The target is a bacterial metal-dependent hydrolase: MSQGHIRWLGHSFVEFTTGEGHVVLFDPWTKEDGNPGASVTLEDITRADLVLVSHDHFDHTASAVAICEKTGAMLGGAVQTMAKIGESGFDKEKIGNFGMGFLIGGGLDLDWVTVRATPAFHASDSSVAIGLIVKAPDGTTIYFGGDTGIFGDMALWARLYPLDIAILPIGGIFTMDAYQASEAVKLLQPKAVMPVHYGSFPIIAKTAEEFTKLCGEKTPGVQVIAPAVGERVELA

The starting binder is a nanobody: QLQLVESGGGLVQAGGSLRLSCTASGSSDFMGWFRQGPGKEREFVAYILVAVDDTYYADSVKGRFTISRDNAKNTLYLQMNSLKSEDTAVYYCAAFRPGSSDKPVWGKGTRVTVSS

Computed backbone of the complex, before any changes:
Amino acid sequence: MSQGHIRWLGHSFVEFTTGEGHVVLFDPWTKEDGNPGASVTLEDITRADLVLVSHDHFDHTASAVAICEKTGAMLGGAVQTMAKIGESGFDKEKIGNFGMGFLIGGGLDLDWVTVRATPAFHASDSSVAIGLIVKAPDGTTIYFGGDTGIFGDMALWARLYPLDIAILPIGGIFTMDAYQASEAVKLLQPKAVMPVHYGSFPIIAKTAEEFTKLCGEKTPGVQVIAPAVGERVELA
Amino acid sequence: QLQLVESGGGLVQAGGSLRLSCTASGSSDFMGWFRQGPGKEREFVAYILVAVDDTYYADSVKGRFTISRDNAKNTLYLQMNSLKSEDTAVYYCAAFRPGSSDKPVWGKGTRVTVSS
């Protein structure tokens, strides 16, 4: 039975397509909006049902509004970030929870997906940074960490929401590096992990090689999925 | 507000060289070049983190293009060697501020045409 598929679209831009064909985009940043790692343009994005942003930095939000306007997708994220986007002219009726968004511990409940916001230890100008747990109707559960340092309560959130896949930043400097992220995998105990936030800027990690090696040593039972940008990865 | 002005575009034969300049009205630590070819979307060419001269290039230009900065002149350069017809594009200078919600600043572009 298909649980859907995931594509890494460069930097932290991730696409999750559910087994029933609904599309969730995380932290969208397209090629023409400046993402040096991107494989897709706005023209290439023909469907999205939900767009989620972990925080308001440009490399995580740059393409969110344009995608929502093109596709009709709902937008979700932290309350104050949603308020700022609404004040800039975006249609608040397209923002989850009646235009309000959510905060850590809260989320969004739709007929075809649930979202829960976790802590993330990172900066954000308009609100707190968040991580996102997304659960599809078939039980597929994804953790998108956003930009974050490592923190012990990753283990608590994973106990509450057992993970099929964790999507973790590995770039260092502004987020976890490979050393910290491989340790976070031990806390999260997912079936699989996908590294993001690398290979896109100077000074951050160029490849996932060190992360993959460390996970092989620390958590050999966890599948590391480090796809090419744009590559479709089936979720068993 | 930071302003970026590109110059140095023009017509050049394949195999030739051209140097683009981008004059900035103020300083920015994270700058780059992008390009938009005929019928294509804008794409990444090169980044530089100015403070440490750390660079990053698109695969299509590695070994042929060099990004650099003259700090005294607040000017970013793109040296383009071994030019190919697929390098024909409008080239844009850009400035980014990582860790900010501020939108990138873009120049208006300079046209490069590579004839065969």

The site is mostly loops. The target's Phe201, Pro202 and Ile203 form a hydrophobic ridge, with Phe174 and Lys206 nearby, while its Asp56, His57, Phe58, Lys84 and Asp125 receive the nanobody's CDR3 loop. Numbering is sequential along each chain, not by an antibody scheme, and every change is in the binder. The structures and binding effects, however plausible, are computed rather than measured.

The first design changes Phe30 to Trp, Tyr47 to Pro, Ser100 to Asn and Ser101 to Thr. Both original aromatics rest on the ridge, Ser100 pairs backbones with target Phe58, and Ser101 hydrogen-bonds to target Lys84 and Asp125. Predicted affinity declines sharply, and the starting nanobody remains the current lead. No reliable pose emerges. Proline may disrupt the framework strand, but its effect cannot be separated from the others.

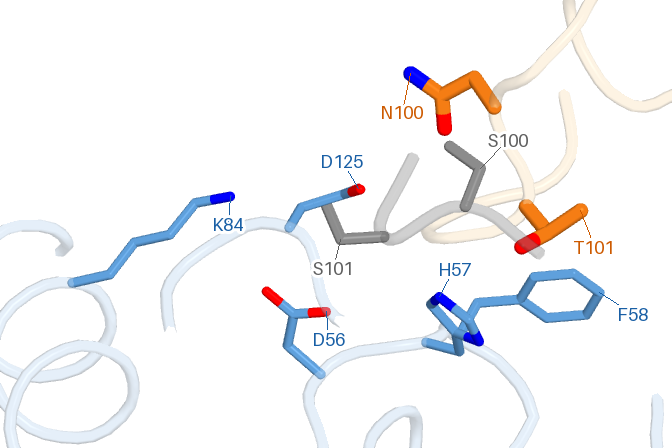
Ser101 to Thr and Ser100 to Asn are overlaid on the earlier pose near target Phe58, Lys84 and Asp125, with old side chains gray, new ones orange and target residues blue. Throughout, dashed lines are the polar contacts of just the one model drawn; the text goes by what most predictions agree on, which may be fewer bonds.

Next come Leu49 to Gly, Arg97 to Tyr, Gly99 to Phe and Pro104 to Ala. Leu49 lies against target Pro202 and Ile203, Gly99 bonds through its backbone to target His57, and Pro104 meets target Phe58, which Arg97 only grazes. The binder is predicted to become less potent. Phe99 reaches target Phe174, but Gly49 makes no lasting contact and binder Asp54 lets go of target Ile203, so a looser hold on the ridge may outweigh the gain.

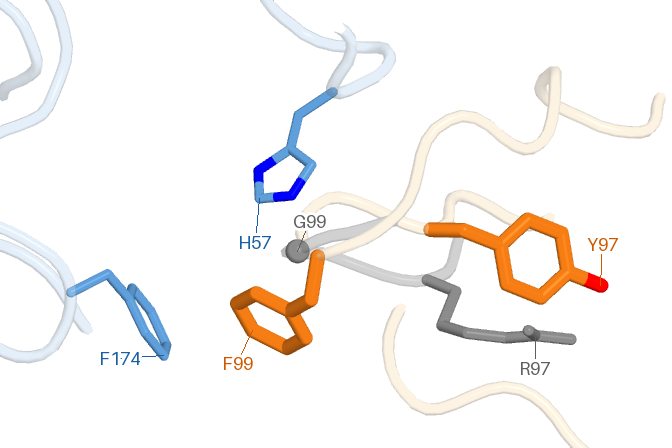
Gly99 to Phe and Arg97 to Tyr are shown with target His57 and Phe174.

Another design changes Tyr56 to Thr and Gly99 to Leu. The tyrosine covers target Ser200 and Pro202 and bonds to the Gly199 backbone, while the glycine offers only its bond to target His57. In the model this variant outperforms the start and becomes the current lead. Thr56 hydrogen-bonds to the target's Lys206 and Phe201 backbone, and Leu99 keeps the backbone bond while settling against target His57 and Phe174. Either the new polar bonds or the added burial could be responsible.

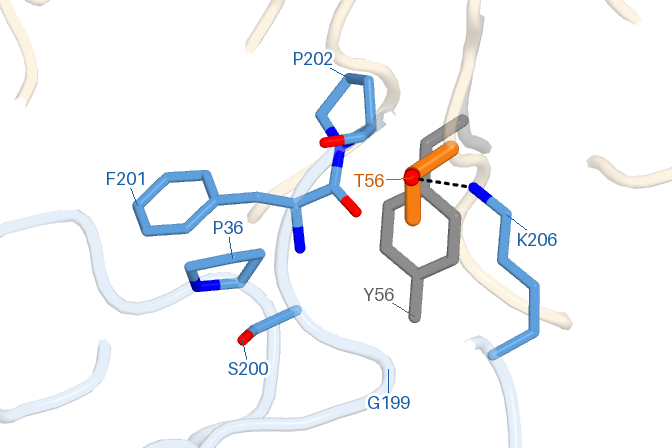
Tyr56 to Thr is shown with target Gly199, Phe201, Pro202 and Lys206.

On that background come Ile48 to Tyr, Thr55 to Asp, Thr56 to Ile and Pro104 to Tyr. Ile48 hardly reaches the target, both threonines bond to its Lys206, Thr55 through the backbone, and Pro104 sits on its Phe58. The changes greatly weaken predicted binding and are dropped. There is no trustworthy pose to inspect, though isoleucine lacks threonine's hydroxyl and two new tyrosines may be hard to accommodate.

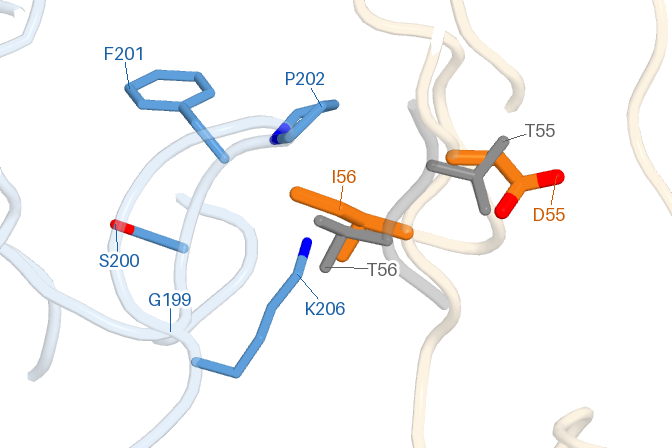
Thr56 to Ile and Thr55 to Asp are overlaid on the earlier pose beside target Phe201 and Lys206.

The next design changes Leu49 to Gly, Thr56 back to Tyr and Leu99 to Phe. These residues hold, respectively, the target's ridge, its Lys206 and Phe201 backbone, and its His57 and Phe174. The variant is expected to bind less tightly than the current lead. Phe99 finds target Phe174, His197 and Phe201, but Gly49 only skims the ridge and binder positions 55 and 56 release target Lys206. Extra aromatic contact apparently does not compensate.

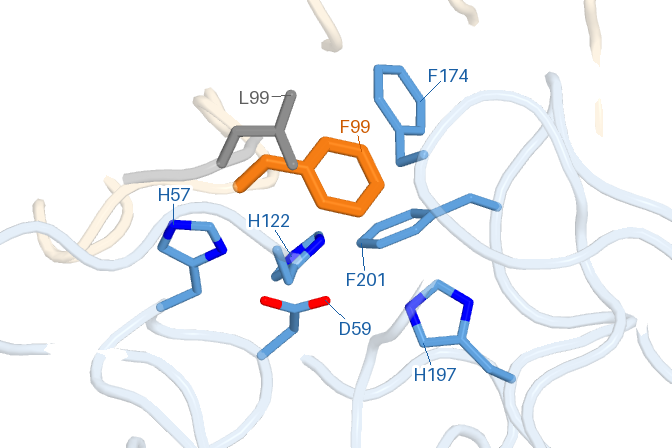
Leu99 to Phe is shown among target His57, Phe174, His197 and Phe201.

Asp54 to Ser is then paired with Pro98 to Phe. The aspartate lies on the ridge, bonds to the target's Ile203 backbone and forms a salt bridge with its Lys206, whereas the proline has no consistent partner. Computed affinity declines. Phe98 reaches target Phe174 and Phe201, but Ser54, short and uncharged, retains only target Pro202. Losing the polar anchor is the likelier cost.

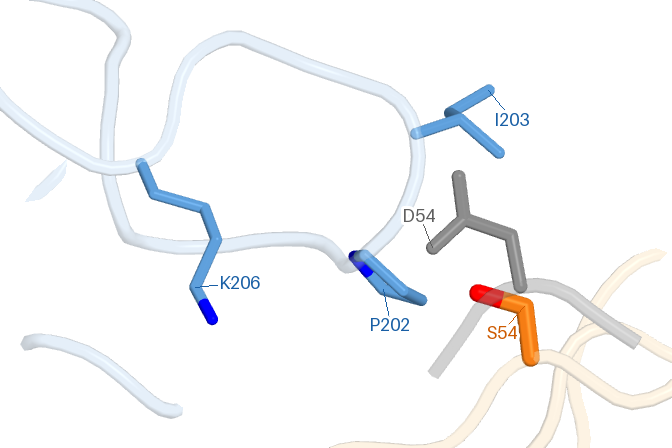
Asp54 to Ser is shown with target Pro202, Ile203 and Lys206.

Now the changes are Phe30 to Tyr, Ile48 to Leu, Phe96 to Ile and Ser100 to Phe. Phe30 sits on the ridge, Ile48 just brushes it, Phe96 contacts target Phe58 and Phe201, and Ser100 pairs with the target's Phe58 backbone. The modelled binder is far less potent than the current lead. It cannot be placed with confidence, so contacts offer no explanation.

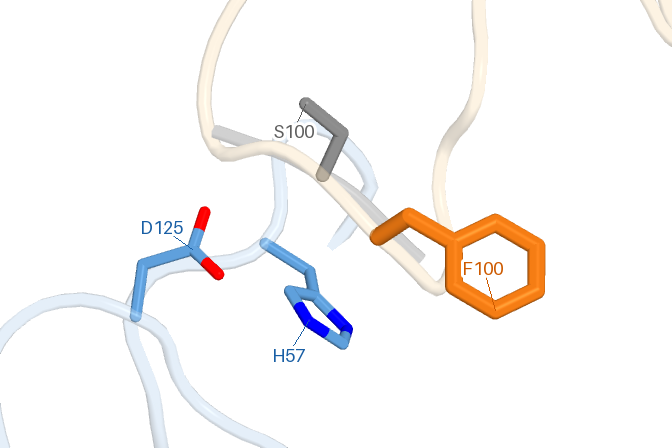
Ser100 to Phe is overlaid on the earlier pose near target His57 and Asp125.

Another design combines Leu49 to Ser, Pro98 to Phe and Lys103 to Pro. Leu49 covers target Pro202 and Ile203, Pro98 is unengaged, and Lys103 leans on target Phe58. This variant is predicted to perform better and becomes the current lead. Phe98 spreads across target Phe174, Phe201 and Ile203, while Ser49 keeps target Pro202 and Pro103 keeps target Phe58. Burying the ring plausibly helps now that binder Asp54 is retained, and proline may stiffen the loop, but no change is isolated.

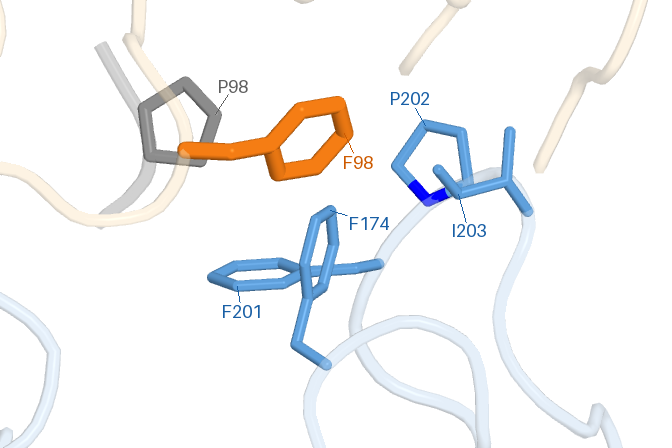
Pro98 to Phe is shown with target Phe174, Phe201, Pro202 and Ile203.

Ser100 to Gln and Ser101 to Arg follow. The first serine pairs backbones with target Phe58, and the second touches target Asp56 and bonds to Lys84 and Asp125. Together the changes weaken predicted binding. Arg101 gains a salt bridge to target Asp125 but gives up target Lys84, and binder Phe98 slips off target Phe201. The longer side chains may shift a loop that already fits.

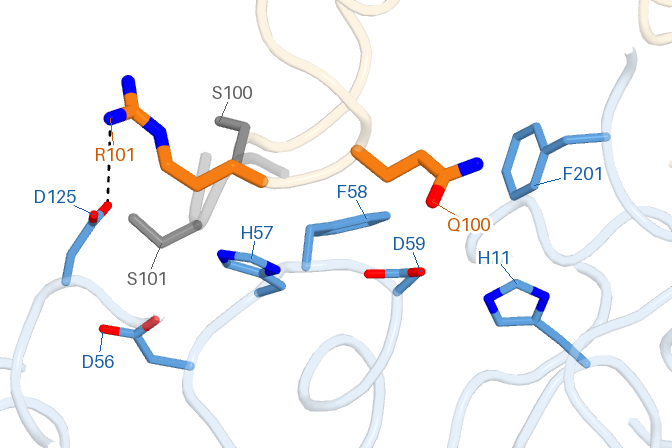
Ser101 to Arg and Ser100 to Gln are shown with target His57, Phe58, Asp125 and Phe201.

The next pair is Asp54 to Ile and Leu99 to Met. Asp54 bonds to target Ile203 and Lys206, and Leu99 lies against target His57 and Phe174. The variant is computed to bind less tightly than the current lead. Ile54 preserves the ridge packing without either polar bond, and Met99 reaches target His122 but loses the backbone bond to His57. Nonpolar contact seems a poor substitute for those bonds.

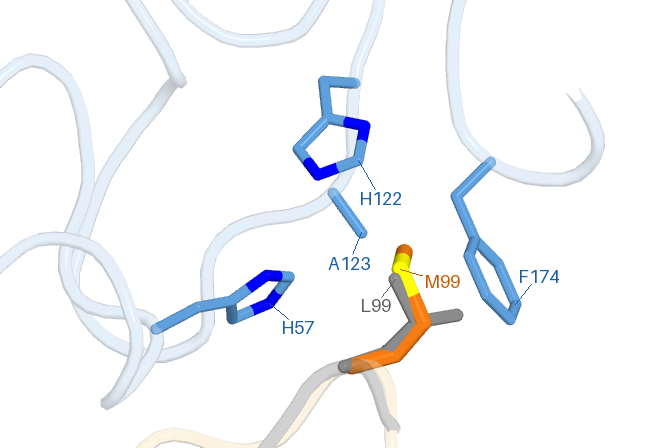
Leu99 to Met is shown with target His57, His122 and Phe174.

A broader design changes Phe30 to Tyr, Val52 to Thr, Asp54 to Ser and Asp102 to Asn. Phe30 and Asp54 hold the ridge, while Val52 and Asp102 merely graze target Ile203 and Phe58, respectively. Predicted affinity falls steeply. Tyr30 adds a bond to the target's Ile203 backbone, but binder positions 54 and 56 both lose target Lys206, which may matter more.

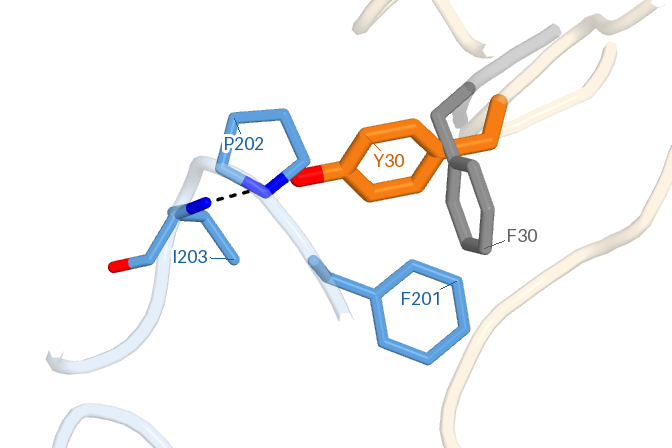
Phe30 to Tyr is shown with target Phe201, Pro202 and Ile203.

Val52 to Asp and Asp102 to Lys alter only those two peripheral residues, beside target Ile203 and Phe58. The binder is expected to be about equally potent, and the current lead stays. Both new side chains remain at the fringe, where solvent probably accommodates either charge.

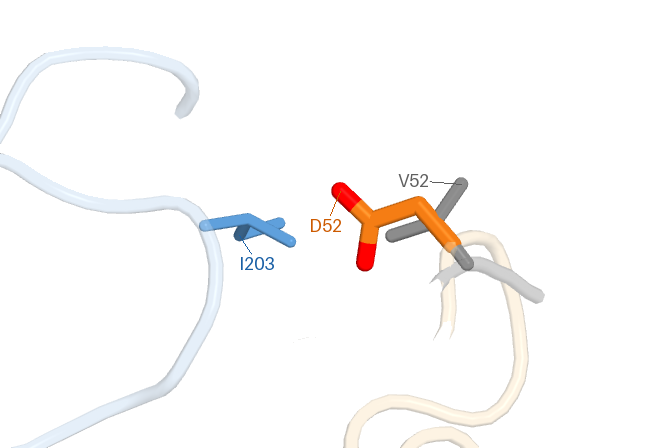
Val52 to Asp is shown beside target Ile203.

Then come Leu99 to Gln and Ser101 to Lys, replacing the leucine on target His57 and Phe174 and the serine bonded to target Lys84 and Asp125. The variant performs on par with the current lead in the model and is not kept. Gln99 retains its backbone bond and packing and adds hydrogen bonds to target His57 and His122, while Lys101 loses the serine's bonds. Gain and loss may cancel.

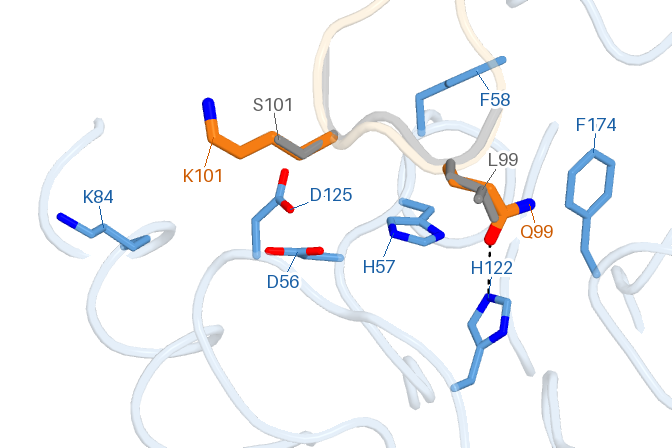
Ser101 to Lys and Leu99 to Gln are shown with target His57, Lys84, His122 and Asp125.

Phe30 to Ile and Val52 to Tyr change one residue resting on target Phe201 and Pro202 and another just within reach of target Ile203. Predicted binding is left about as it is, and neither is adopted. Ile30 keeps both partners and Tyr52 leans on target Ile203, suggesting that position 30 can do without an aromatic ring.

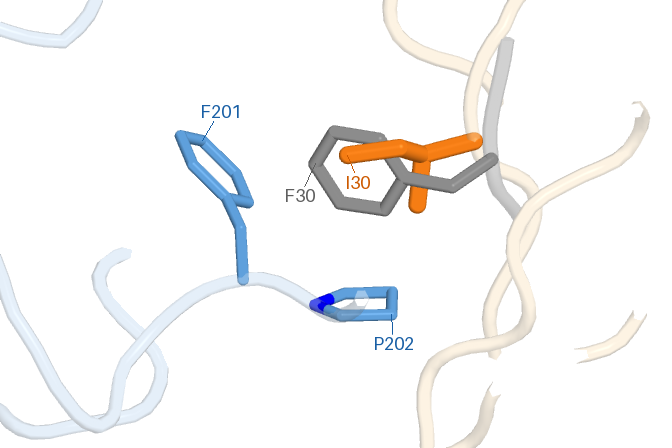
Phe30 to Ile is shown with target Phe201 and Pro202.

Phe30 to Tyr and Asp54 to Ser now return by themselves, replacing the ring on the ridge and the acid bonded to target Ile203 and Lys206. The variant is predicted to bind far less tightly than the current lead. Tyr30 touches only target Phe201, Ser54 only target Pro202, and binder Thr56 loses target Lys206. This pair thus suffices for a large loss. The missing anchor probably contributes, and tyrosine's hydroxyl may suit the ridge poorly.

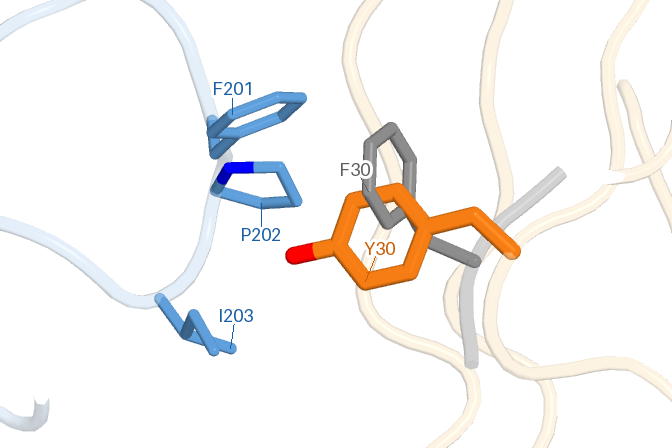
Phe30 to Tyr is shown beside target Phe201, Pro202 and Ile203.

Leu99 to Ile and Pro103 to Met replace the leucine against target His57 and Phe174 and the proline against target Phe58. Modelled affinity declines. Ile99 keeps its packing but loses the backbone bond, and Met103 moves to target Ala62. Branching near the backbone, or the loss of proline's rigidity, may reshape the loop.

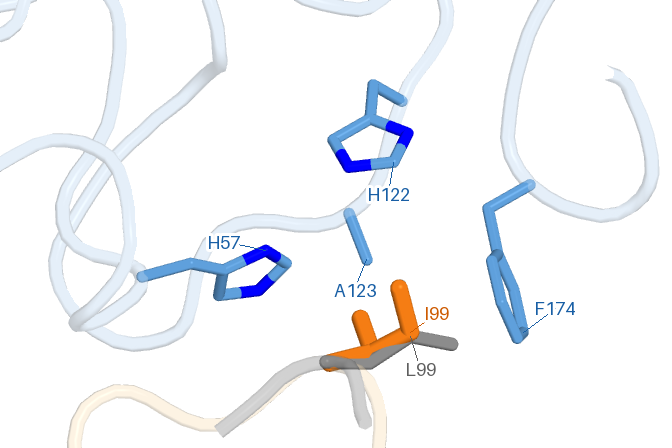
Leu99 to Ile is shown with target His57, His122 and Phe174.

Another design joins Phe30 to Leu and Phe96 to Ser with Val52 to Asp and Asp102 to Lys. Phe30 sits on target Phe201 and Pro202, Phe96 by now only brushes target Trp29 and Gly34, and the other two are peripheral. The binder is predicted to be more potent and becomes the current lead. Leu30 keeps the ridge contacts and Ser96 has no stable partner. Elsewhere, binder Glu43 regains a salt bridge to target Lys31, and binder Thr55 its backbone bond to target Lys206. Since the changes at 52 and 102 are about neutral as a pair, the smaller side chains at 30 and 96 may let the binder seat better, though their own contacts do not explain the gain.

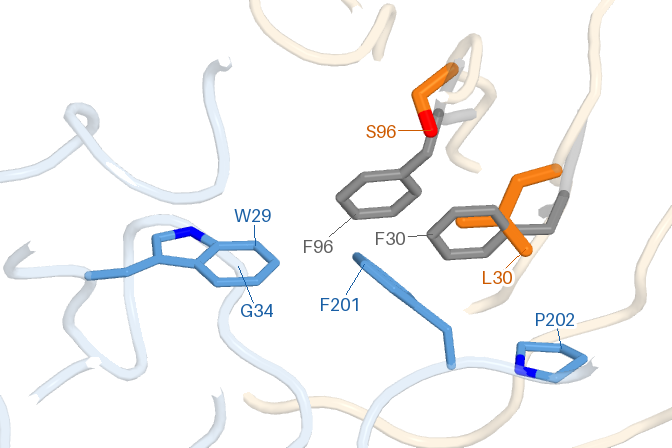
Phe30 to Leu and Phe96 to Ser are shown with target Trp29, Gly34, Phe201 and Pro202.

That design is the best overall, with a confidently modelled interface and predicted binding far better than the start. It carries Leu30, Ser49, Asp52, Thr56, Ser96, Phe98, Leu99, Lys102 and Pro103: QLQLVESGGGLVQAGGSLRLSCTASGSSDLMGWFRQGPGKEREFVAYISVADDDTTYADSVKGRFTISRDNAKNTLYLQMNSLKSEDTAVYYCAASRFLSSKPPVWGKGTRVTVSS

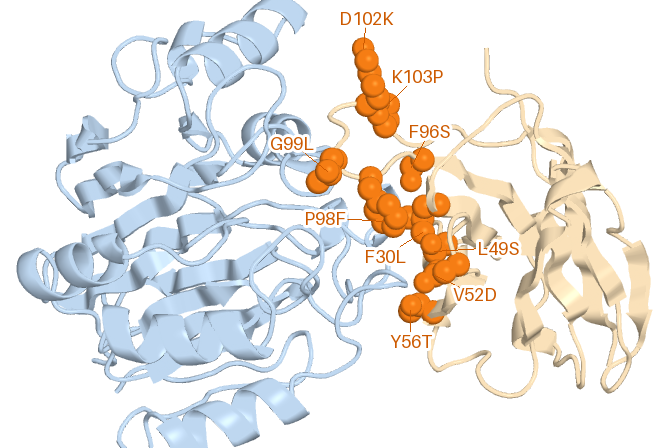
The whole complex is shown with the target pale blue, the binder pale orange and side chains that differ from the start as orange spheres.

The predictions favor a binder that covers the target's ridge and Phe174 with hydrophobic side chains and secures the edges with polar bonds. On the binder, that means a nonpolar residue such as leucine at 30, phenylalanine at 98, and a residue at 99, such as leucine, that packs while keeping its backbone bond to target His57. Asp54 appears central, bonding to target Ile203 and Lys206, and every design that replaces it fares worse. Threonine suits nearby position 56. Small serines at 100 and 101 preserve the bonds to target Phe58, Lys84 and Asp125, prolines at 103 and 104 rest on that same Phe58, and binder Tyr47 spans target Pro36 and the ridge. Positions 52 and 102 are permissive.

The predictions disfavor tyrosine at 30, glycine at 49, and trading established hydrogen bonds for bulk. Because the changes come in groups, these cautions are inferences, but added contact repeatedly fails to improve predicted binding when the Asp54 or His57 bond across the interface is lost.